Scientist: Which surface of the target, an ABM domain-containing protein from Campylobacterota, does this nanobody cover? Here are the sequences.

Target: MVYCIAEFKAKKGKEDELFNILKALETSTHEENGCIQYKVMRKIESPFAEGEHYGIVFNEIWESKEIFETHCQMPYIVQFFQQQCLDKSGLVEKWNVNLFE

Starting nanobody: QVQLVESGGGLVQPGRSLRLSCAASGYTSDIYIMAWYRQAPGKQRELVASINYFGFTRYADSVKGRFTISRDNGKNTVYLQMNSLKPEDTAVYYCNVDYTGYWGQGTQVTVSS

In silico complex, binder last:
């Protein structure tokens, strides 16, 4: 089992649009072999939160690290990262992907 | 203008090694994924190996343990180290980036005794 927390911070005024794009990834990803959970969530108010928060999180569970790495190379994942994270015109200001066991 | 230039192919005996290179130019942003494909006569083009921005790799079963993909992000260049070459590895090898429709001319690899 591999647990992934993928954080995305949208550019100013773009959070709703980014969330919808990320939400659309759930359908194809749920069909991937070894995907146990793949859910996009928004941060809500928390009185215990400290520090910087990106605002949008994927909460992911994969059967193995190899399966997660294969997911990261699926065409729709590649398209998302290229268009939204690496292209200067994309909606993502910054992102951070962490793995847990 | 996007350009992909493959090199490093040749004629070699079985069991020998080759190193392929592909330089990508004309891109205005970082490349997320770089990949090698091959096409033998009369067959469909098939994925050989891919490597993403973070270094995650994937290999066709037929080449696992023999081939190694790597990339140099500073040069937008992808490499394929091909060890223990077999006659069934004979093909034209193409690189591709970000799963686009752009292809270079390819580089011929021929493994024959």
């Amino acid at each position: 089992m591999v647990y992934c927390i993928a954080e995305f911070k949208a550019k100013k005024g773009k959070e709703d649009e980014l969330f919808n794009i990320l939400k659309a990834l759930e359908t194809s990803t749920h069909e991937e072999n070894g995907c146990i959970q793949y859910k996009v969530m928004r941060k809500i108010e928390s009185p215990f939160a400290e520090g910087e928060h990106y605002g949008i999180v994927f909460n992911e569970i994969w059967e193995s690290k190899e399966i997660f790495e294969t997911h990261c190379q699926m065409p729709y994942i590649v398209q998302f990262f290229q268009q939204q994270c690496l292209d200067k015109s994309g909606l993502v200001e910054k992102w951070n992907v962490n793995l847990f066991e | 203008q996007v350009q992909l230039v493959e090199s490093g192919g040749g004629l070699v005996q079985p069991g020998r090694s080759l190193r392929l290179s592909c330089a990508a130019s004309g891109y205005t942003s970082d490349i997320y994924i770089m990949a090698w494909y091959r096409q033998a006569p009369g067959k469909q083009r098939e994925l050989v190996a891919s490597i993403n921005y973070f270094g995650f790799t994937r290999y066709a079963d037929s080449v696992k343990g023999r081939f190694t993909i790597s990339r140099d992000n500073g040069k937008n260049t992808v490499y394929l180290q091909m060890n223990s070459l077999k006659p069934e590895d004979t093909a034209v090898y193409y690189c591709n980036v970000d799963y686009t429709g752009y292809w270079g001319q390819g580089t011929q690899v021929t493994v024959s005794s």

Colleague: It covers a mostly helical patch from F68 to L86, plus W95 on a strand. The nanobody's CDR1 lies over target V78, F81, Q82 and L86. CDR2 meets target F68, E69, C72, Q73, L86 and W95, and CDR3 reaches target Q73, P75, V78 and Q82. Numbering is sequential along each chain and follows no antibody scheme. All the structures and binding effects here come from computation, not measurement.

Scientist: What do the nanobody substitutions D30A, F56L and Y99E do in round one?

Colleague: The variant is predicted to bind far worse, and it has no reliable pose. In the starting design, D30 rests on target L86, F56 covers target F68, E69 and C72, and Y99 lies against target P75 and V78. Losing two rings and putting a charge beside nonpolar residues could be costly, but the effects can't be separated.

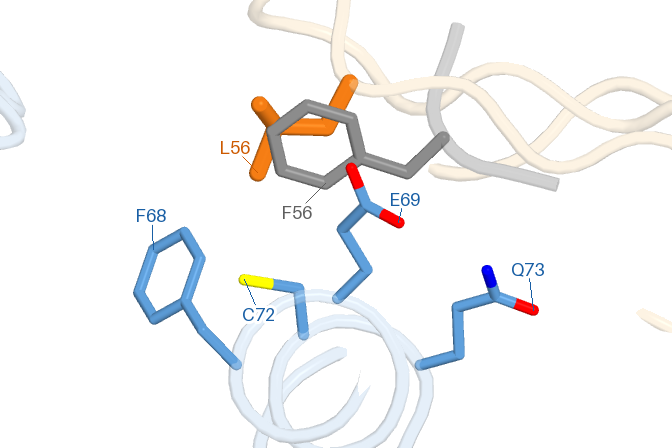
F56L is shown near target F68, E69, C72 and Q73, with the old side chain gray, the new one orange and target residues blue. Dashes in these pictures mark polar contacts in a single prediction; some don't hold up in repeat predictions, and the text doesn't count them.

Scientist: Round two tries D30G and I33L in CDR1, with D98N in CDR3. What happens?

Colleague: Computed binding goes up sharply, making this the parent sequence, the one that further substitutions build on. G30 trades contact with target L86 for a backbone hydrogen bond to Q82, while L33 still touches target Q73 and V78. N98 adds contact with target V78 and a hydrogen bond to Q82, perhaps because an amide can donate one and aspartate cannot. Elsewhere, binder S29 bonds to target D87, the backbone of binder Y32 bonds to target Q82, and binder R58 meets target Q73. The credit belongs to the set.

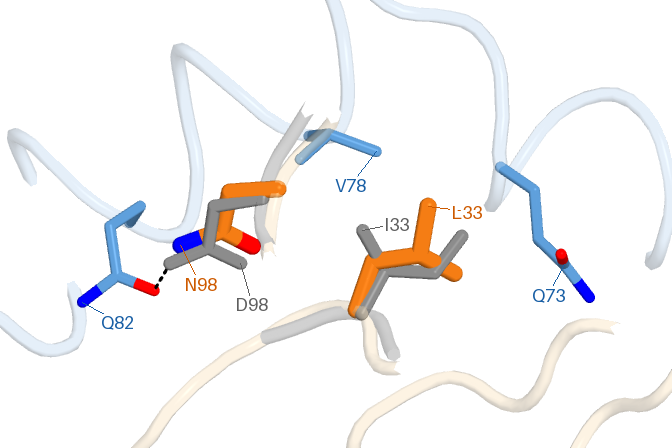
I33L and D98N are shown with target Q73, V78 and Q82.

Scientist: And L33S, F54M and Y99S in round three?

Colleague: They bring a large predicted loss, with no dependable placement. In the parent sequence, F54 in CDR2 sits against target F81 and W95, while L33 and Y99 both cover target V78. Serines are probably too small and polar to replace that cover, and methionine lacks a flat aromatic face.

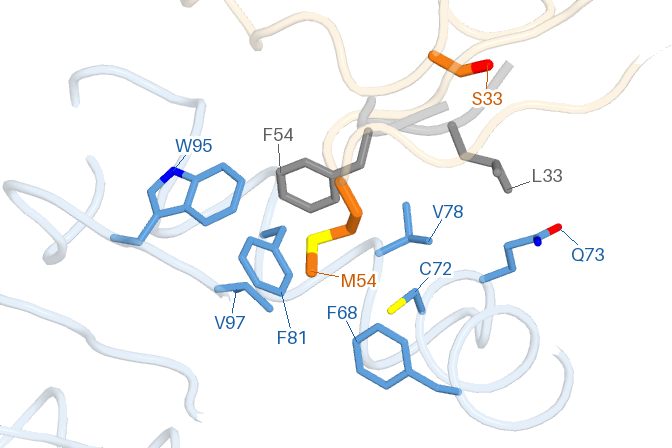
F54M and L33S appear among target residues including Q73, V78, F81 and W95.

Scientist: How do T28E and Y32F, both in CDR1, fare in round four?

Colleague: The pair is predicted to improve binding and joins the parent sequence. E28 only grazes target K88, where T28 has no steady contact. F32 gives up tyrosine's hydrogen bond to the target C72 backbone but stays against V78, F81 and L86, a nonpolar patch that may prefer a plain ring. Binder N52 now bonds to that backbone, and binder Y53 and F54 gain contact with target W95 and C72, respectively.

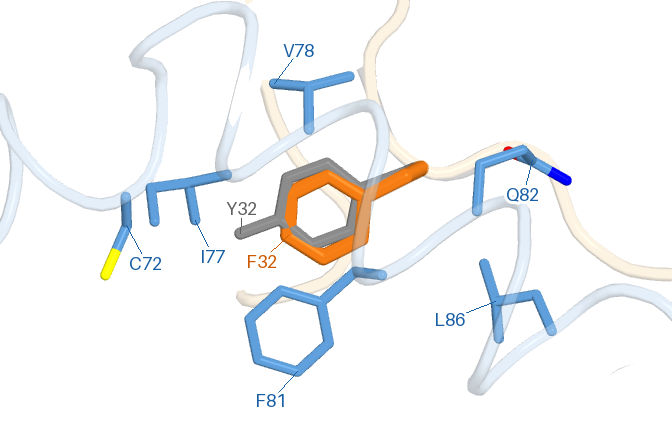
Y32F is shown with target C72, V78, F81, Q82 and L86.

Scientist: What comes of F32Y, I51L and R58Q in round five?

Colleague: Computed binding goes down steeply. Y32 recovers its bond to the target C72 backbone, and Q58 adds one to target T70 while staying on Q73. Position 51 only skims target Q73 either way, and binder F54 loses target C72. Extra hydrogen bonds are evidently no guarantee. This fits a preference for phenylalanine at 32, though neither round isolates it.

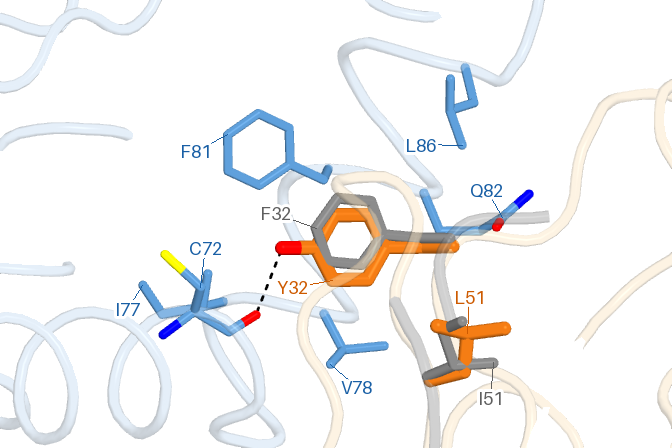
F32Y and I51L are shown with target C72, V78, F81 and L86.

Scientist: Round six puts S50Y and R58L into CDR2. What is the result?

Colleague: This variant is predicted to bind worse. Y50 leans on target Q73 without serine's hydrogen bond, and L58 keeps little of arginine's contact there. Binder N52 and the F56 backbone also lose their bonds to target C72 and Q73, respectively. A bulky ring may disturb this polar cluster.

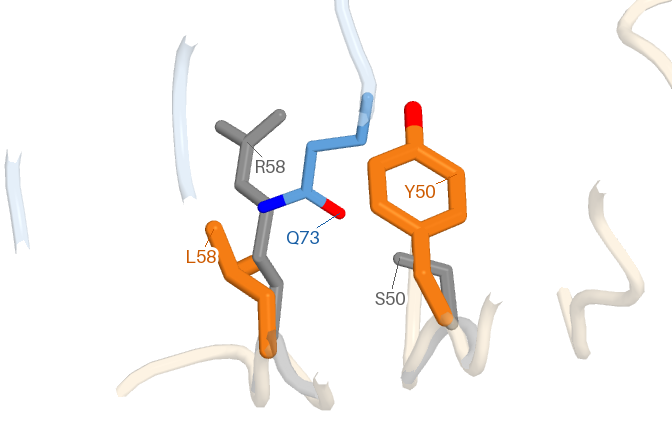
S50Y and R58L appear beside target Q73.

Scientist: What about G30Y, I51P and T57V in round seven?

Colleague: They are predicted to impair binding severely, and the pose is uncertain. In the parent sequence, G30 bonds to target Q82 through its backbone, while I51 and T57 hardly reach target Q73. Those contacts explain little, though proline might distort the strand leading into CDR2.

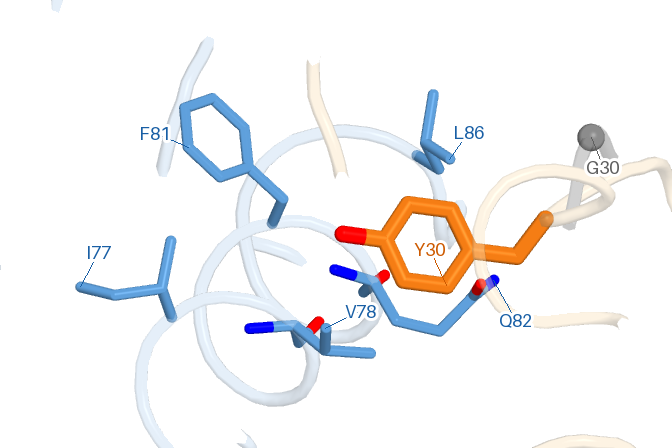
G30Y is laid onto the parent's pose near target V78, F81, Q82 and L86.

Scientist: Round eight pairs N52T with R58K in CDR2. How does that compare?

Colleague: Computed binding is essentially unchanged, so the parent sequence stays. Both positions still contact target Q73, although T52 lacks the bond to the target C72 backbone and binder F54 slips off that residue. That bond and the arginine both appear dispensable here.

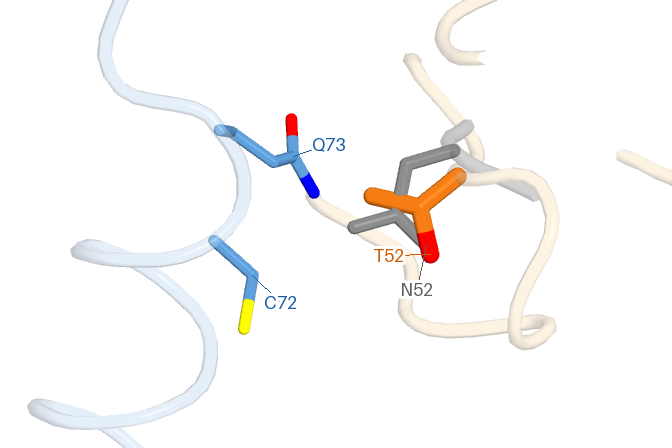
N52T is shown with target C72 and Q73.

Scientist: And round nine, with S29Y, I31H and N98S?

Colleague: The predicted loss is large. Y29 lies against target L86 and D87, replacing serine's hydrogen bond to the L86 backbone, and position 31 remains peripheral. S98 still bonds to target Q82 but no longer reaches V78. The lost bond and shorter reach may outweigh the new contacts, including one between binder F54 and target V97.

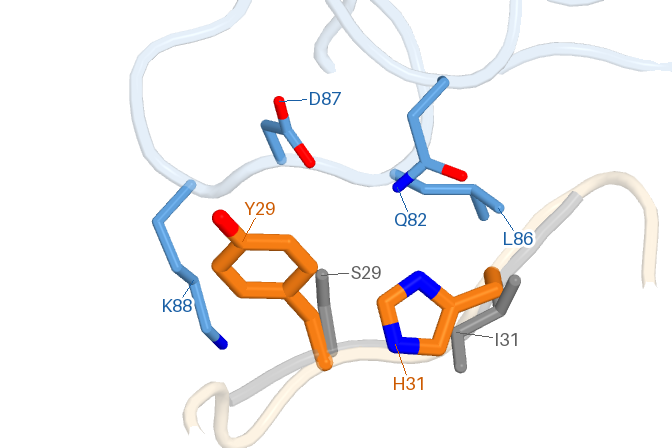
S29Y and I31H appear with target Q82, L86, D87 and K88.

Scientist: What do L33N, F54N and R58K do in round ten?

Colleague: The design is predicted to bind much worse, and no convincing pose emerges. Since K58 is tolerated in round eight, suspicion falls on the asparagines. Their polar amides seem poor replacements for leucine against target V78 and phenylalanine against target C72, F81 and W95.

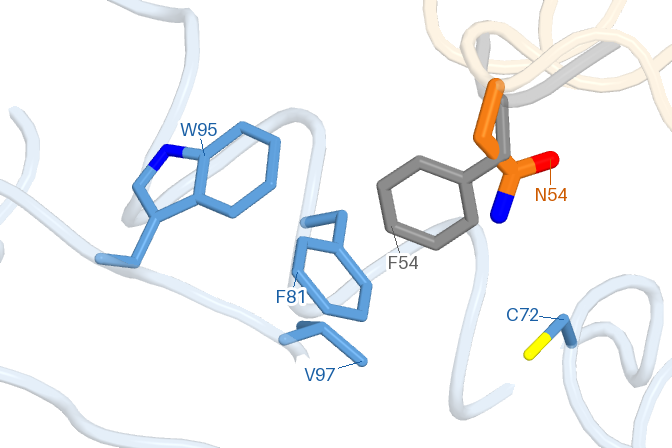
F54N is overlaid on the parent's pose beside target C72, F81, W95 and V97.

Scientist: Round eleven combines F56Y, R58K and N98G. Where does that lead?

Colleague: Computed binding goes down. Y56 keeps phenylalanine's contacts with target F68, E69, C72 and Q73, while K58 only brushes Q73. G98 loses the hydrogen bond to target Q82 and most of the contact with V78, so the missing amide side chain is the likeliest cause.

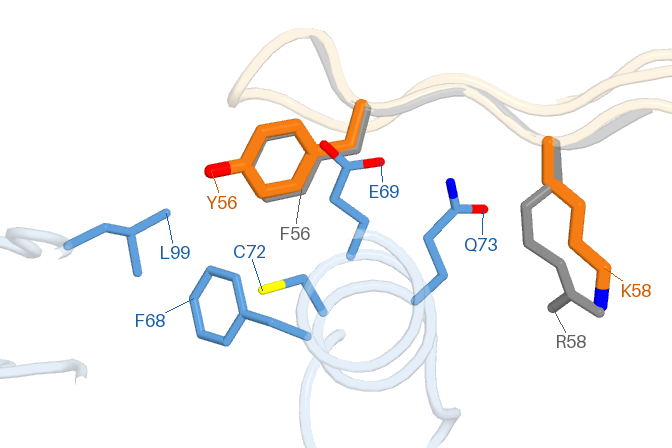
F56Y and R58K are shown with target F68, E69, C72 and Q73.

Scientist: How about F54I, T57N and N98R in round twelve?

Colleague: Together they are predicted to impair binding greatly. I54 keeps target W95 but loses C72 and F81, suggesting that it can't span what the ring does. R98 leaves target V78 and Q82 and merely grazes Q73. Position 57 stays marginal, and binder N52 loses its bond to target C72.

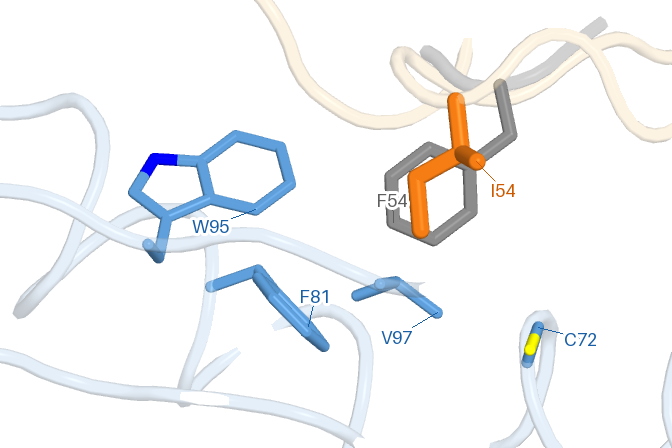
F54I appears with target C72, F81, W95 and V97.

Scientist: Round thirteen makes S50L and F54L. What follows?

Colleague: A large predicted loss follows, with the placement unresolved. Leucine's side chain can't make the hydrogen bond from S50 to target Q73, and it may fit target F81 and W95 less well than the F54 ring does. Hydrophobicity alone seems insufficient, though either substitution could be responsible.

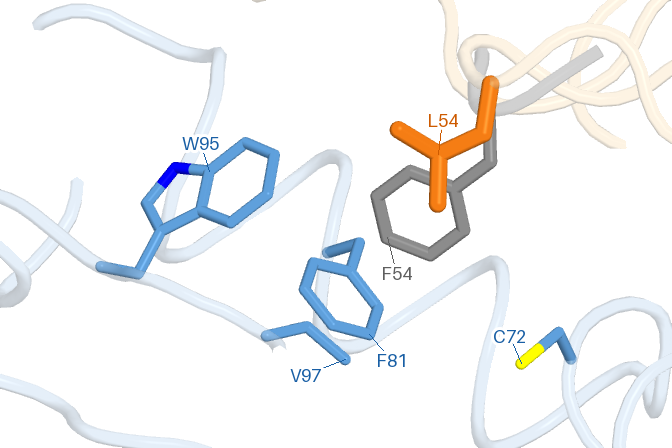
F54L is placed on the parent's pose near target C72, F81, W95 and V97.

Scientist: And I31P, F32L and F56P in round fourteen?

Colleague: Computed binding goes far down. L32 retains the ring's partners and P31 stays peripheral, but P56 loses target F68, E69 and C72, along with the backbone bond to Q73. Binder N52 and F54 lose target C72, and binder Y53 loses target W95, although binder S29 settles against target L86. Proline restricts the backbone and has no amide hydrogen, so it may reshape these loops.

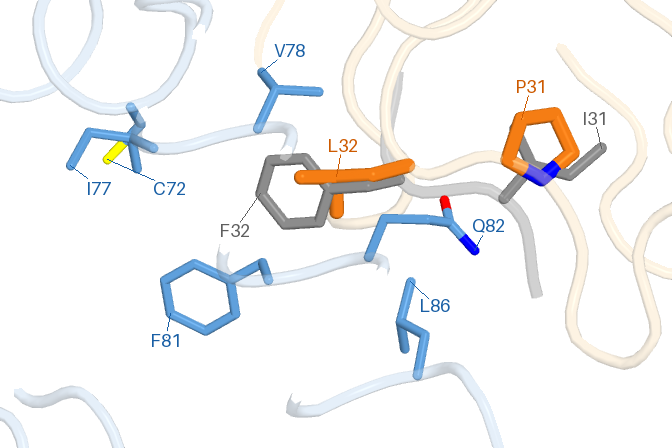
F32L and I31P are shown with target V78, F81, Q82 and L86.

Scientist: What happens with G30L, I31L and R58Y in round fifteen?

Colleague: There is a predicted gain, and all three enter the parent sequence. L30 keeps the backbone bond to target Q82, so that bond doesn't require glycine. L31, like isoleucine, just brushes target Q82 and L86, and Y58 touches target Q73 less than arginine does. Binder S29 gains a bond to target Q82, while binder F56 loses its bond to target Q73. These contacts don't clearly explain the gain.

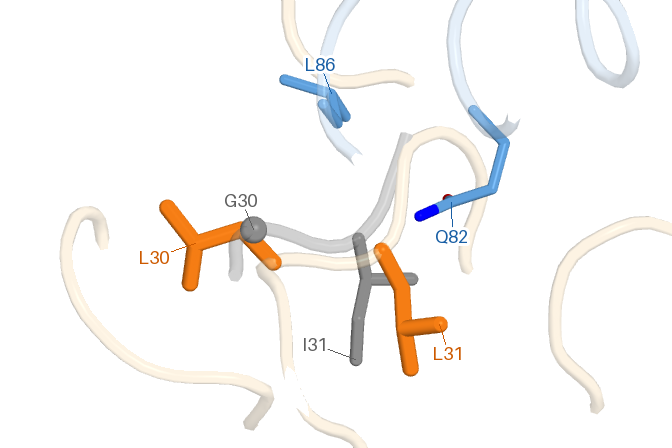
G30L and I31L appear beside target Q82 and L86.

Scientist: How do S50L, N52F and N98V fare in round sixteen?

Colleague: The variant is predicted to bind far worse and has no trustworthy pose. In the parent sequence, these side chains hydrogen-bond to target Q73, the C72 backbone and Q82, respectively. Nonpolar replacements can't do that, and the larger ones may also crowd target Q73.

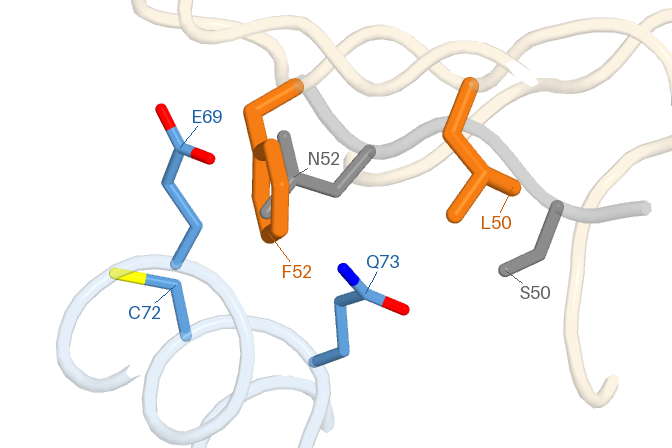
N52F and S50L are shown with target E69, C72 and Q73.

Scientist: Which design comes out best overall?

Colleague: The one from round fifteen, which is predicted to bind far better than the start. Relative to that start, it carries T28E, D30L, I31L, Y32F, I33L, R58Y and D98N.

Final nanobody: QVQLVESGGGLVQPGRSLRLSCAASGYESLLFLMAWYRQAPGKQRELVASINYFGFTYYADSVKGRFTISRDNGKNTVYLQMNSLKPEDTAVYYCNVNYTGYWGQGTQVTVSS

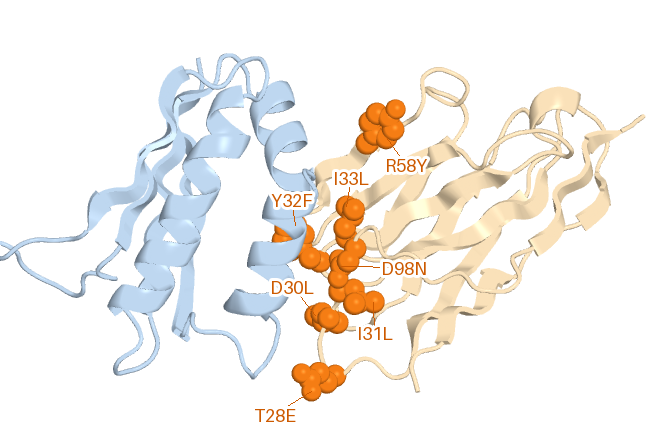
The final complex shows the target in pale blue and the binder in pale orange, with side chains that differ from the start as orange spheres.

Scientist: So what does this target want from a binder?

Colleague: The predictions favor nonpolar, mostly aromatic cover for its hydrophobic surface. Binder F32 sits on target V78, F81 and L86, with L33 also on V78. In CDR2, Y53 covers target L86 and W95, F54 covers target C72 and F81, and F56 covers target F68, E69 and C72. In CDR3, Y99 lies on target P75 and V78 and bonds to the Q73 backbone.

They also favor compact polar partners for two target glutamines: S50 for Q73, and S29 and N98 for Q82, backed by the binder backbone at 30 and 32. Binder positions 30, 31 and 58 accept some variety, and 52 tolerates threonine.

Because the substitutions come in groups, each preference is an inference. Still, the predictions argue against removing the rings at binder 54, 56 and 99, making 33 small or polar, putting bulk at 50, replacing the amide at 98, or adding prolines in or beside the binding loops.